The target is a DUF192 domain-containing protein from Bacteria candidate phyla.

Target sequence: MGLWGTILRPAAYEVRGEFVARAAPDLILVRHETLAVLGMSAMEQMAISVTPDQVDPLALKPGDQLRLAVRQDGERLVLVRIERR

Starting binder: SHEEAVDNFLNMVSGALSGMSQDQLRELRSRMEEETAGLSSPKEIFDKMVETFSEAVAEVRAQ

Backbone model:
Amino acid sequence: MGLWGTILRPAAYEVRGEFVARAAPDLILVRHETLAVLGMSAMEQMAISVTPDQVDPLALKPGDQLRLAVRQDGERLVLVRIERR
Amino acid sequence: SHEEAVDNFLNMVSGALSGMSQDQLRELRSRMEEETAGLSSPKEIFDKMVETFSEAVAEVRAQ
Repeated sequence: MGLWGTILRPAAYEVRGEFVARAAPDLILVRHETLAVLGMSAMEQMAISVTPDQVDPLALKPGDQLRLAVRQDGERLVLVRIERR
Repeated sequence: SHEEAVDNFLNMVSGALSGMSQDQLRELRSRMEEETAGLSSPKEIFDKMVETFSEAVAEVRAQ
């Protein structure tokens, strides 16, 4: 049992990938890069909930290369941080 | 198949569907299958699914 500092809130994790589409004002689709020993081309698309303030300033275009931090919130992924790379 | 492609897309965006009723989800799935039925390329099918989804979300939120 860990008594110190254990919080059951999901931690944010880094995603690197390609912007695919803005499916709604608060939803983006990203094709993330997966490093697999055999696959080398195993790309998975993911839907990430955003706020317009987080993404509007970036003027994202399909194909833009991104570094994101995302967090699981129930059944959805929520954007914590995004930047063009 | 088109039906499989629609299922995969809806699973991907499932977290964003929480504001839709079961009837609205059924209509969205049916509409998405209809709109993609005449398309043959994976890109055209995906683009149509994004378009159909965006329209449905806007309709639900306008209510």

Every structure and outcome described here is a model's prediction, and none comes from an experiment.

The first candidate carries S54R and V57S, and its affinity for the target is predicted to fall sharply. In the starting binder, Ser54 hydrogen-bonds to the backbone of target Ala23, while Val57 grazes target Ala24. The variant has no reliable bound structure. A long, charged arginine may fit poorly where a small hydroxyl reaches the backbone, though either substitution could be responsible.

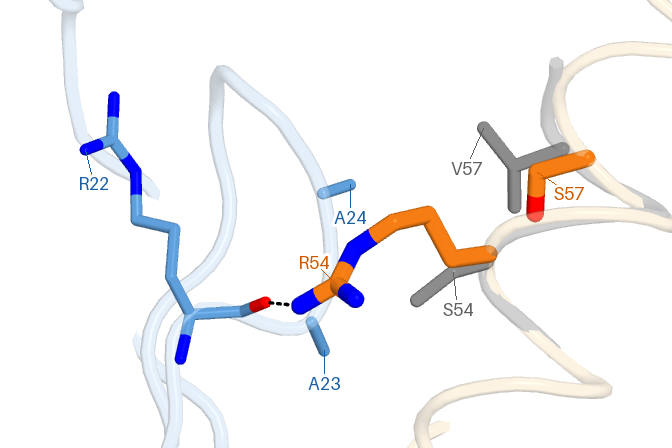
S54R and V57S beside target Arg22, Ala23 and Ala24, with old side chains in gray, new ones in orange and target residues in blue. Throughout, dashed lines are the polar contacts of just the one model drawn; the discussion ignores those that don't recur across predictions.

After A16Y, E34R and F46L, the binder is predicted to bind more tightly. Ala16, in the first helix, only brushes target Leu27, whereas Tyr16 packs against Leu27 and Asp26 and hydrogen-bonds to the latter. Leu46, in the third helix, keeps the phenylalanine's contacts with target Val20 and Gln45 but loses Leu29, and binder Val50 gains packing on target Ala21. Position 34 has no lasting contact either way. Tyrosine, offering both a ring and a hydroxyl, is the plausible source of the gain, although it is not tested alone. All three substitutions carry forward.

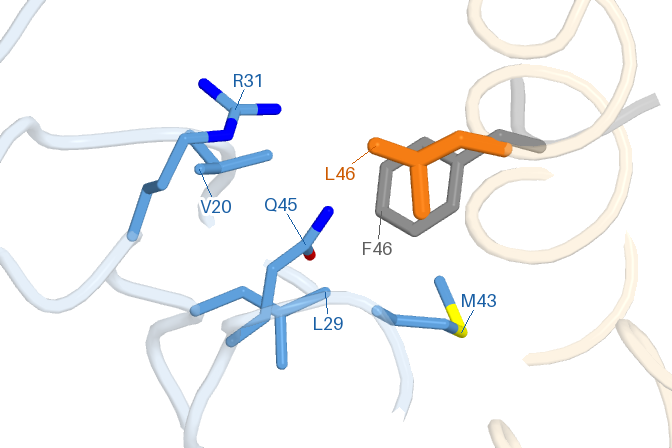
F46L with target Val20, Leu29, Arg31, Met43 and Gln45.

With N8L and R61Q, predicted binding falls far below that of the best design so far. Leu8 finds target Met43, which Asn8 does not steadily touch, but neutral Gln61 gives up the arginine's salt bridge to target Asp26. The new hydrophobic contact seems a poor exchange for that charge pair, and both substitutions are dropped.

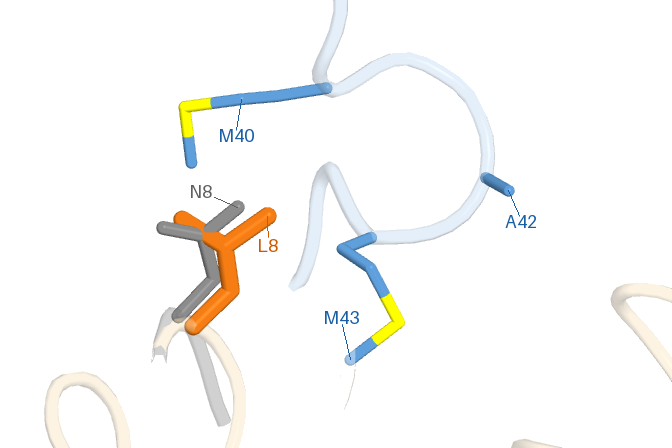
N8L near target Met40, Ala42 and Met43.

The computed outcome of L46F and V57S is a large loss of binding. Phe46 reaches target Leu29 again, while Ser57 loses the valine's light touch on target Ala24. Elsewhere, binder Phe9 leaves Leu29, Val50 leaves Ala21, and Arg61 loses its bridge to Asp26. V57S has now appeared in two weakened candidates, suggesting that valine helps seat the third helix. The pair is discarded.

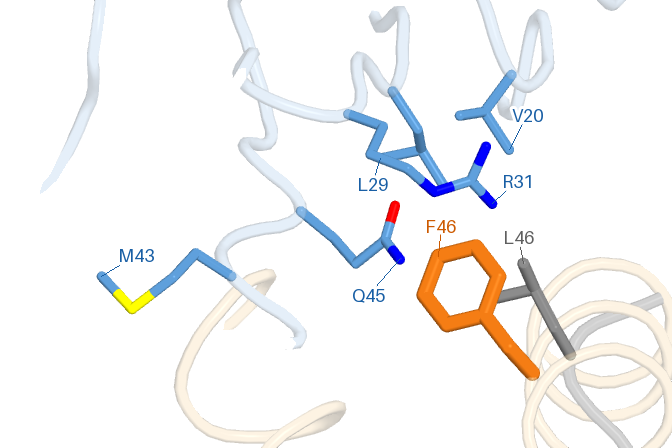
L46F with target Val20, Leu29, Arg31, Met43 and Gln45.

With N8H, Y16E and V50M, affinity is expected to drop steeply. No dependable complex emerges, so the explanation rests on the earlier contacts. Glu16 would replace the tyrosine ring with a negative charge beside target Asp26, and Met50 might crowd target Ala21 and Ala23, where valine packs. Asn8 has no steady contact to lose.

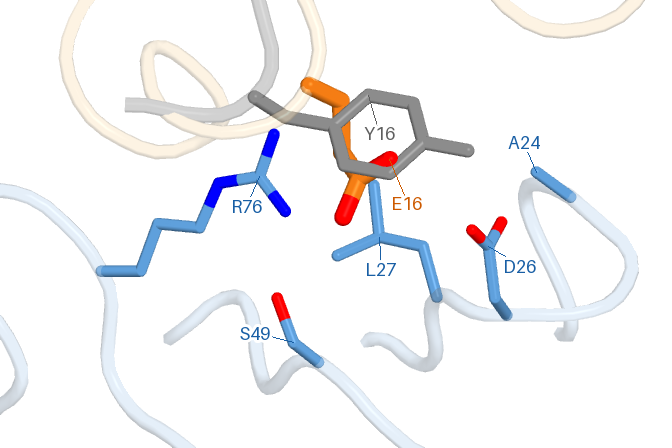
Y16E, overlaid on the earlier design's pose, near target Asp26 and Leu27.

After G15R and S54D, the binder is computed to bind much more loosely, and its placement becomes uncertain. The backbone of binder Gly15 hydrogen-bonds to target Arg76, so an arginine here could bring both crowding and like-charge repulsion. Aspartate at 54, unlike serine, cannot normally donate a hydrogen bond, which may matter beside the backbone of target Ala23.

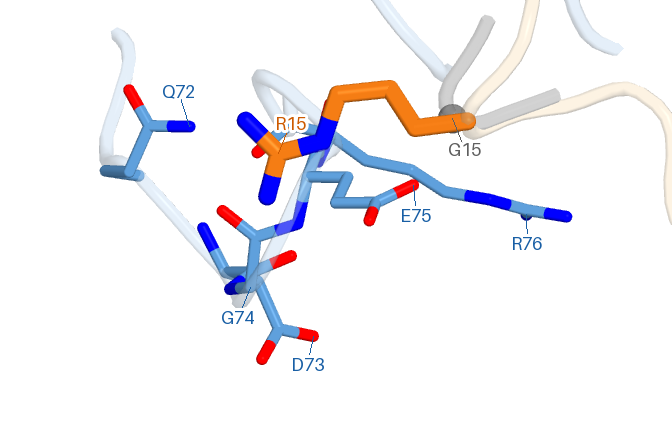
G15R, overlaid on the earlier design's pose, near target Glu75 and Arg76.

The candidate with Q24K and F53L is predicted to outperform the best design so far. Position 24, in the second helix, makes no sustained target contact as either residue. Phe53 packs on target Ala23 and Leu27, and the smaller Leu53 merely skims them. These contacts do not explain the gain. Both substitutions are kept.

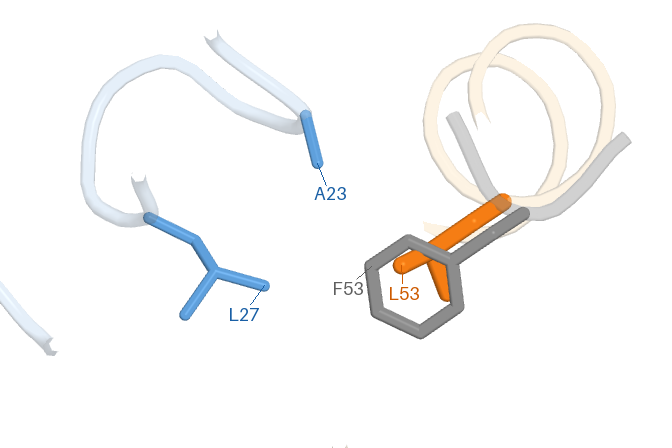
F53L beside target Ala23 and Leu27.

The modelled result of M12N, L46F and S54Q is a major loss of binding. Binder Met12 lies across target Leu29, Gln45 and Met46, while the shorter, polar Asn12 just reaches Gln45 and Ala47. The other positions gain contact: Phe46 packs on target Val20, Leu29 and Gln45, and Gln54 packs on Ala23 and hydrogen-bonds to the backbone of Arg22. That these additions do not compensate suggests that methionine's nonpolar reach matters more.

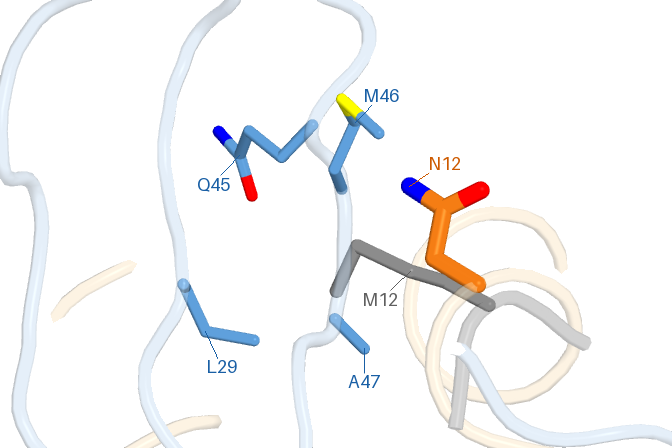
M12N with target Leu29, Gln45, Met46 and Ala47.

With F9W and Y16R, affinity is expected to decrease greatly, and the model cannot settle on a binding arrangement. Binder Phe9 normally rests on target Leu29, where tryptophan may be too large. Arginine at 16 could in principle pair with target Asp26, but it lacks the ring that covers Leu27.

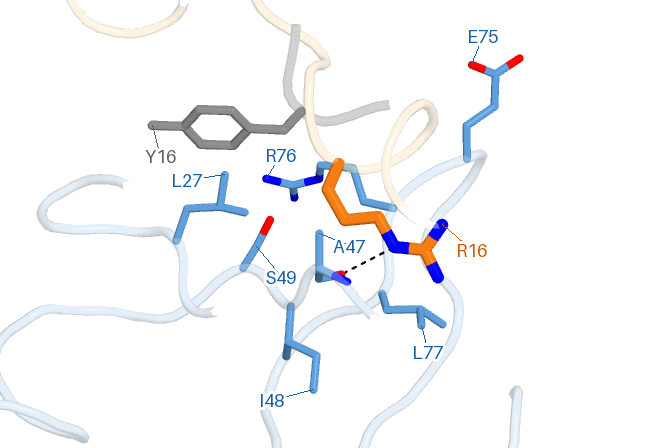
Y16R with target residues including Leu27, Ser49, Glu75 and Arg76.

After M12E and L46F, predicted binding is far weaker, with no trustworthy structure for the complex. Phenylalanine at 46 is already accommodated in the starting design, which points toward Glu12. Burying a carboxylate where methionine meets target Leu29 and Met46 would be costly.

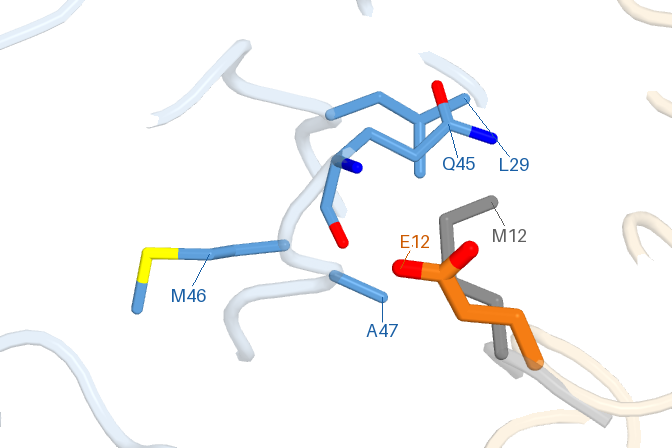
M12E with target Leu29, Gln45, Met46 and Ala47.

The F9Q, Y16R and R61Y candidate is predicted to underperform the best design so far by a wide margin, and it finds no definite position on the target. It removes the aromatic rings that meet target Leu29 and Leu27, along with the salt bridge to Asp26. Their separate costs cannot be resolved.

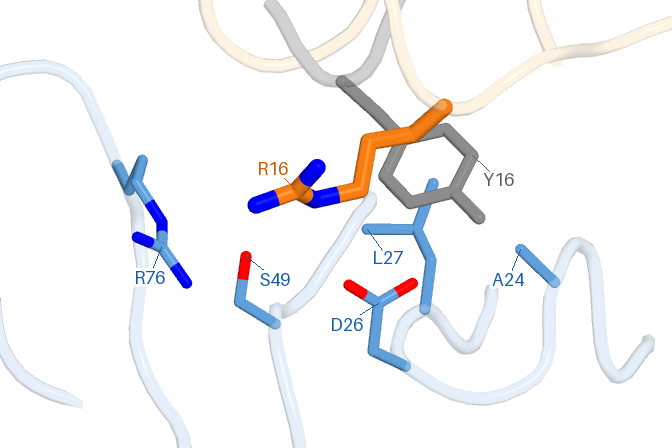
Y16R with target Ala24, Asp26, Leu27, Ser49 and Arg76.

The expected outcome of V13P, G15S and Y16F is a severe loss of binding, and the bound geometry is unresolved. Val13 lightly contacts target Leu27, Leu29 and Ala47, and proline there could distort the binder's first helix. Ser15 adds a side chain near target Glu75 and Arg76, while Phe16 lacks the hydroxyl for bonding to Asp26. With proline present, this says little about the hydroxyl's own worth.

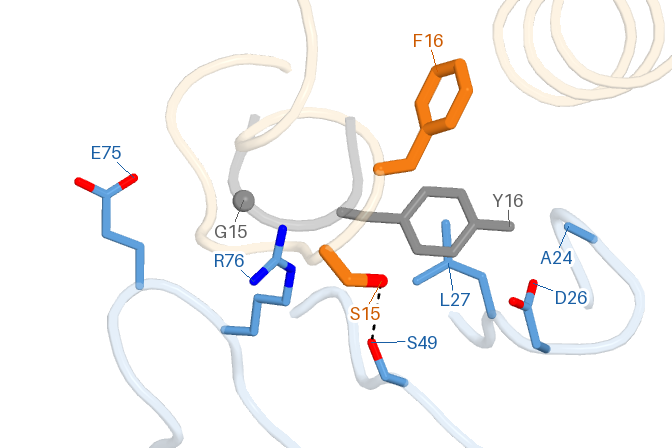
Y16F and G15S with target residues including Asp26, Leu27, Glu75 and Arg76.

With F9L, G15A and R61F, modelled affinity declines sharply, and no credible complex is obtained. Leucine offers target Leu29 less surface than phenylalanine, alanine adds a methyl group near target Glu75 and Arg76, and Phe61 cannot form a salt bridge with Asp26. Any of these could contribute.

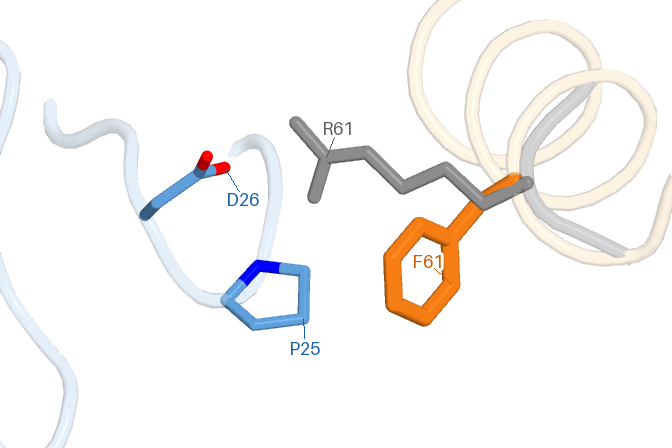
R61F, overlaid on the earlier design's pose, beside target Pro25 and Asp26.

After V13R and G15H, the binder is expected to hold the target far less well, and its orientation is in doubt. Arg13 would put a long, charged side chain by the nonpolar target residues Leu27, Leu29 and Ala47. His15 would add a ring where glycine just clears Glu75 and Arg76. Both positions may simply be short of room.

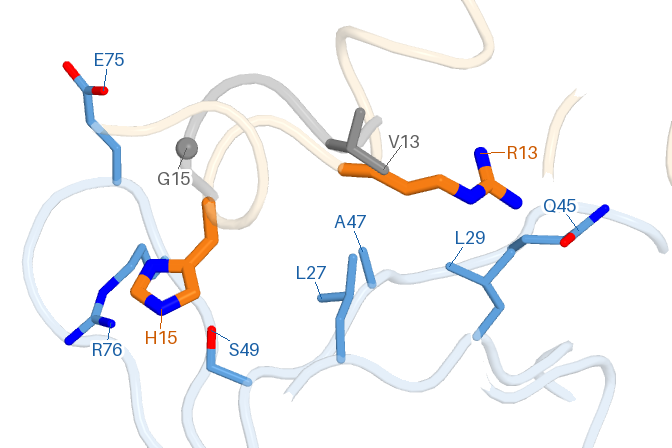
V13R and G15H, overlaid on the earlier design's pose, near target Leu27, Leu29, Ala47, Glu75 and Arg76.

The candidate with G38A, L46F and A56F is computed to bind better than the best design so far. Leu46 by now only grazes target Val20 and Gln45, and the larger phenylalanine packs against both. Position 38, in a loop, and position 56, in the third helix, have no steady target contact before or after, though they might act through the binder's fold. The earlier losses involving L46F therefore probably reflect its companion substitutions. All three changes are retained.

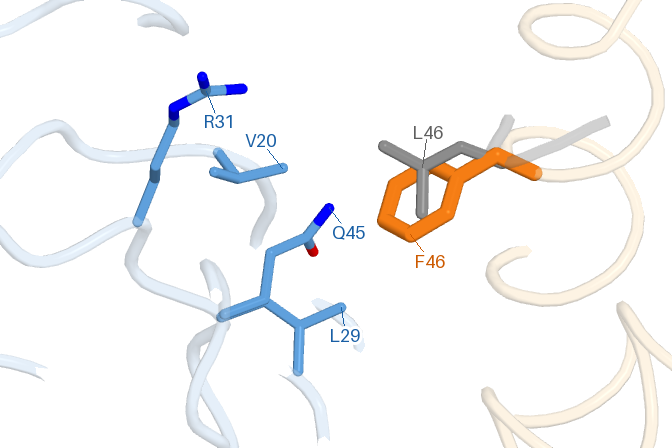
L46F with target Val20, Leu29, Arg31 and Gln45.

The predicted outcome of M12Y and S54P is a large loss of binding, without a well-defined complex. A rigid tyrosine may not follow target Leu29, Gln45 and Met46 as flexible methionine does. Proline at 54, where serine lightly touches target Ala23, could disrupt the binder's third helix. Neither is adopted.

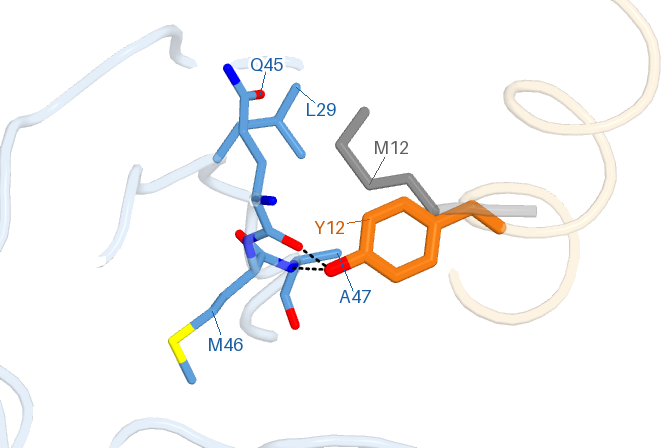
M12Y with target Leu29, Gln45, Met46 and Ala47.

The best design overall is the one produced by G38A, L46F and A56F. It differs from the start by A16Y, Q24K, E34R, G38A, F53L and A56F, and is predicted to bind far better, through a confidently modelled interface.

Final binder: SHEEAVDNFLNMVSGYLSGMSQDKLRELRSRMERETAALSSPKEIFDKMVETLSEFVAEVRAQ

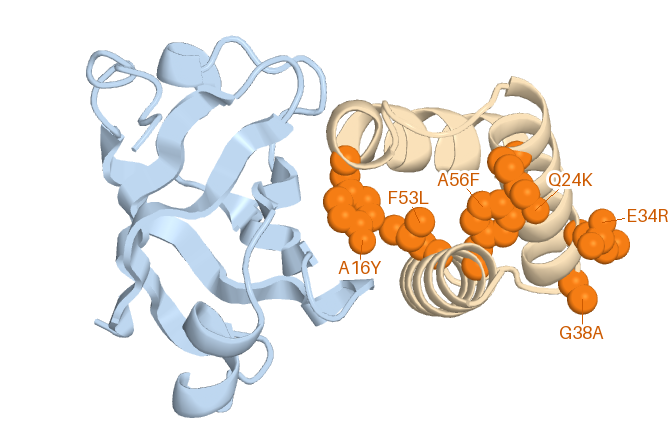
The whole final complex, with the target in pale blue, the binder in pale orange and side chains that differ from the start as orange spheres.

Against this target, the predictions favor nonpolar packing on its strands, combined with polar contacts to Asp26 in a loop. In the binder's first helix, Phe9 and flexible Met12 cover target Leu29, with Met12 extending to Gln45 and Met46, while Tyr16 packs on Leu27 and hydrogen-bonds to Asp26. Ser18, in a binder loop, rests on target Glu75. The third helix supplies a large hydrophobic residue at 46 for target Val20 and Gln45, a compact valine at 50 for Ala23, and positively charged Arg61 for Asp26.

The predictions also favor keeping Val13, Gly15, Ser54 and Val57. They disfavor polar or charged replacements at 12 and 13, charge at 16, loss of the charge at 61, and proline within the contacting helices. Because every candidate combines substitutions, these preferences are inferences from recurring patterns.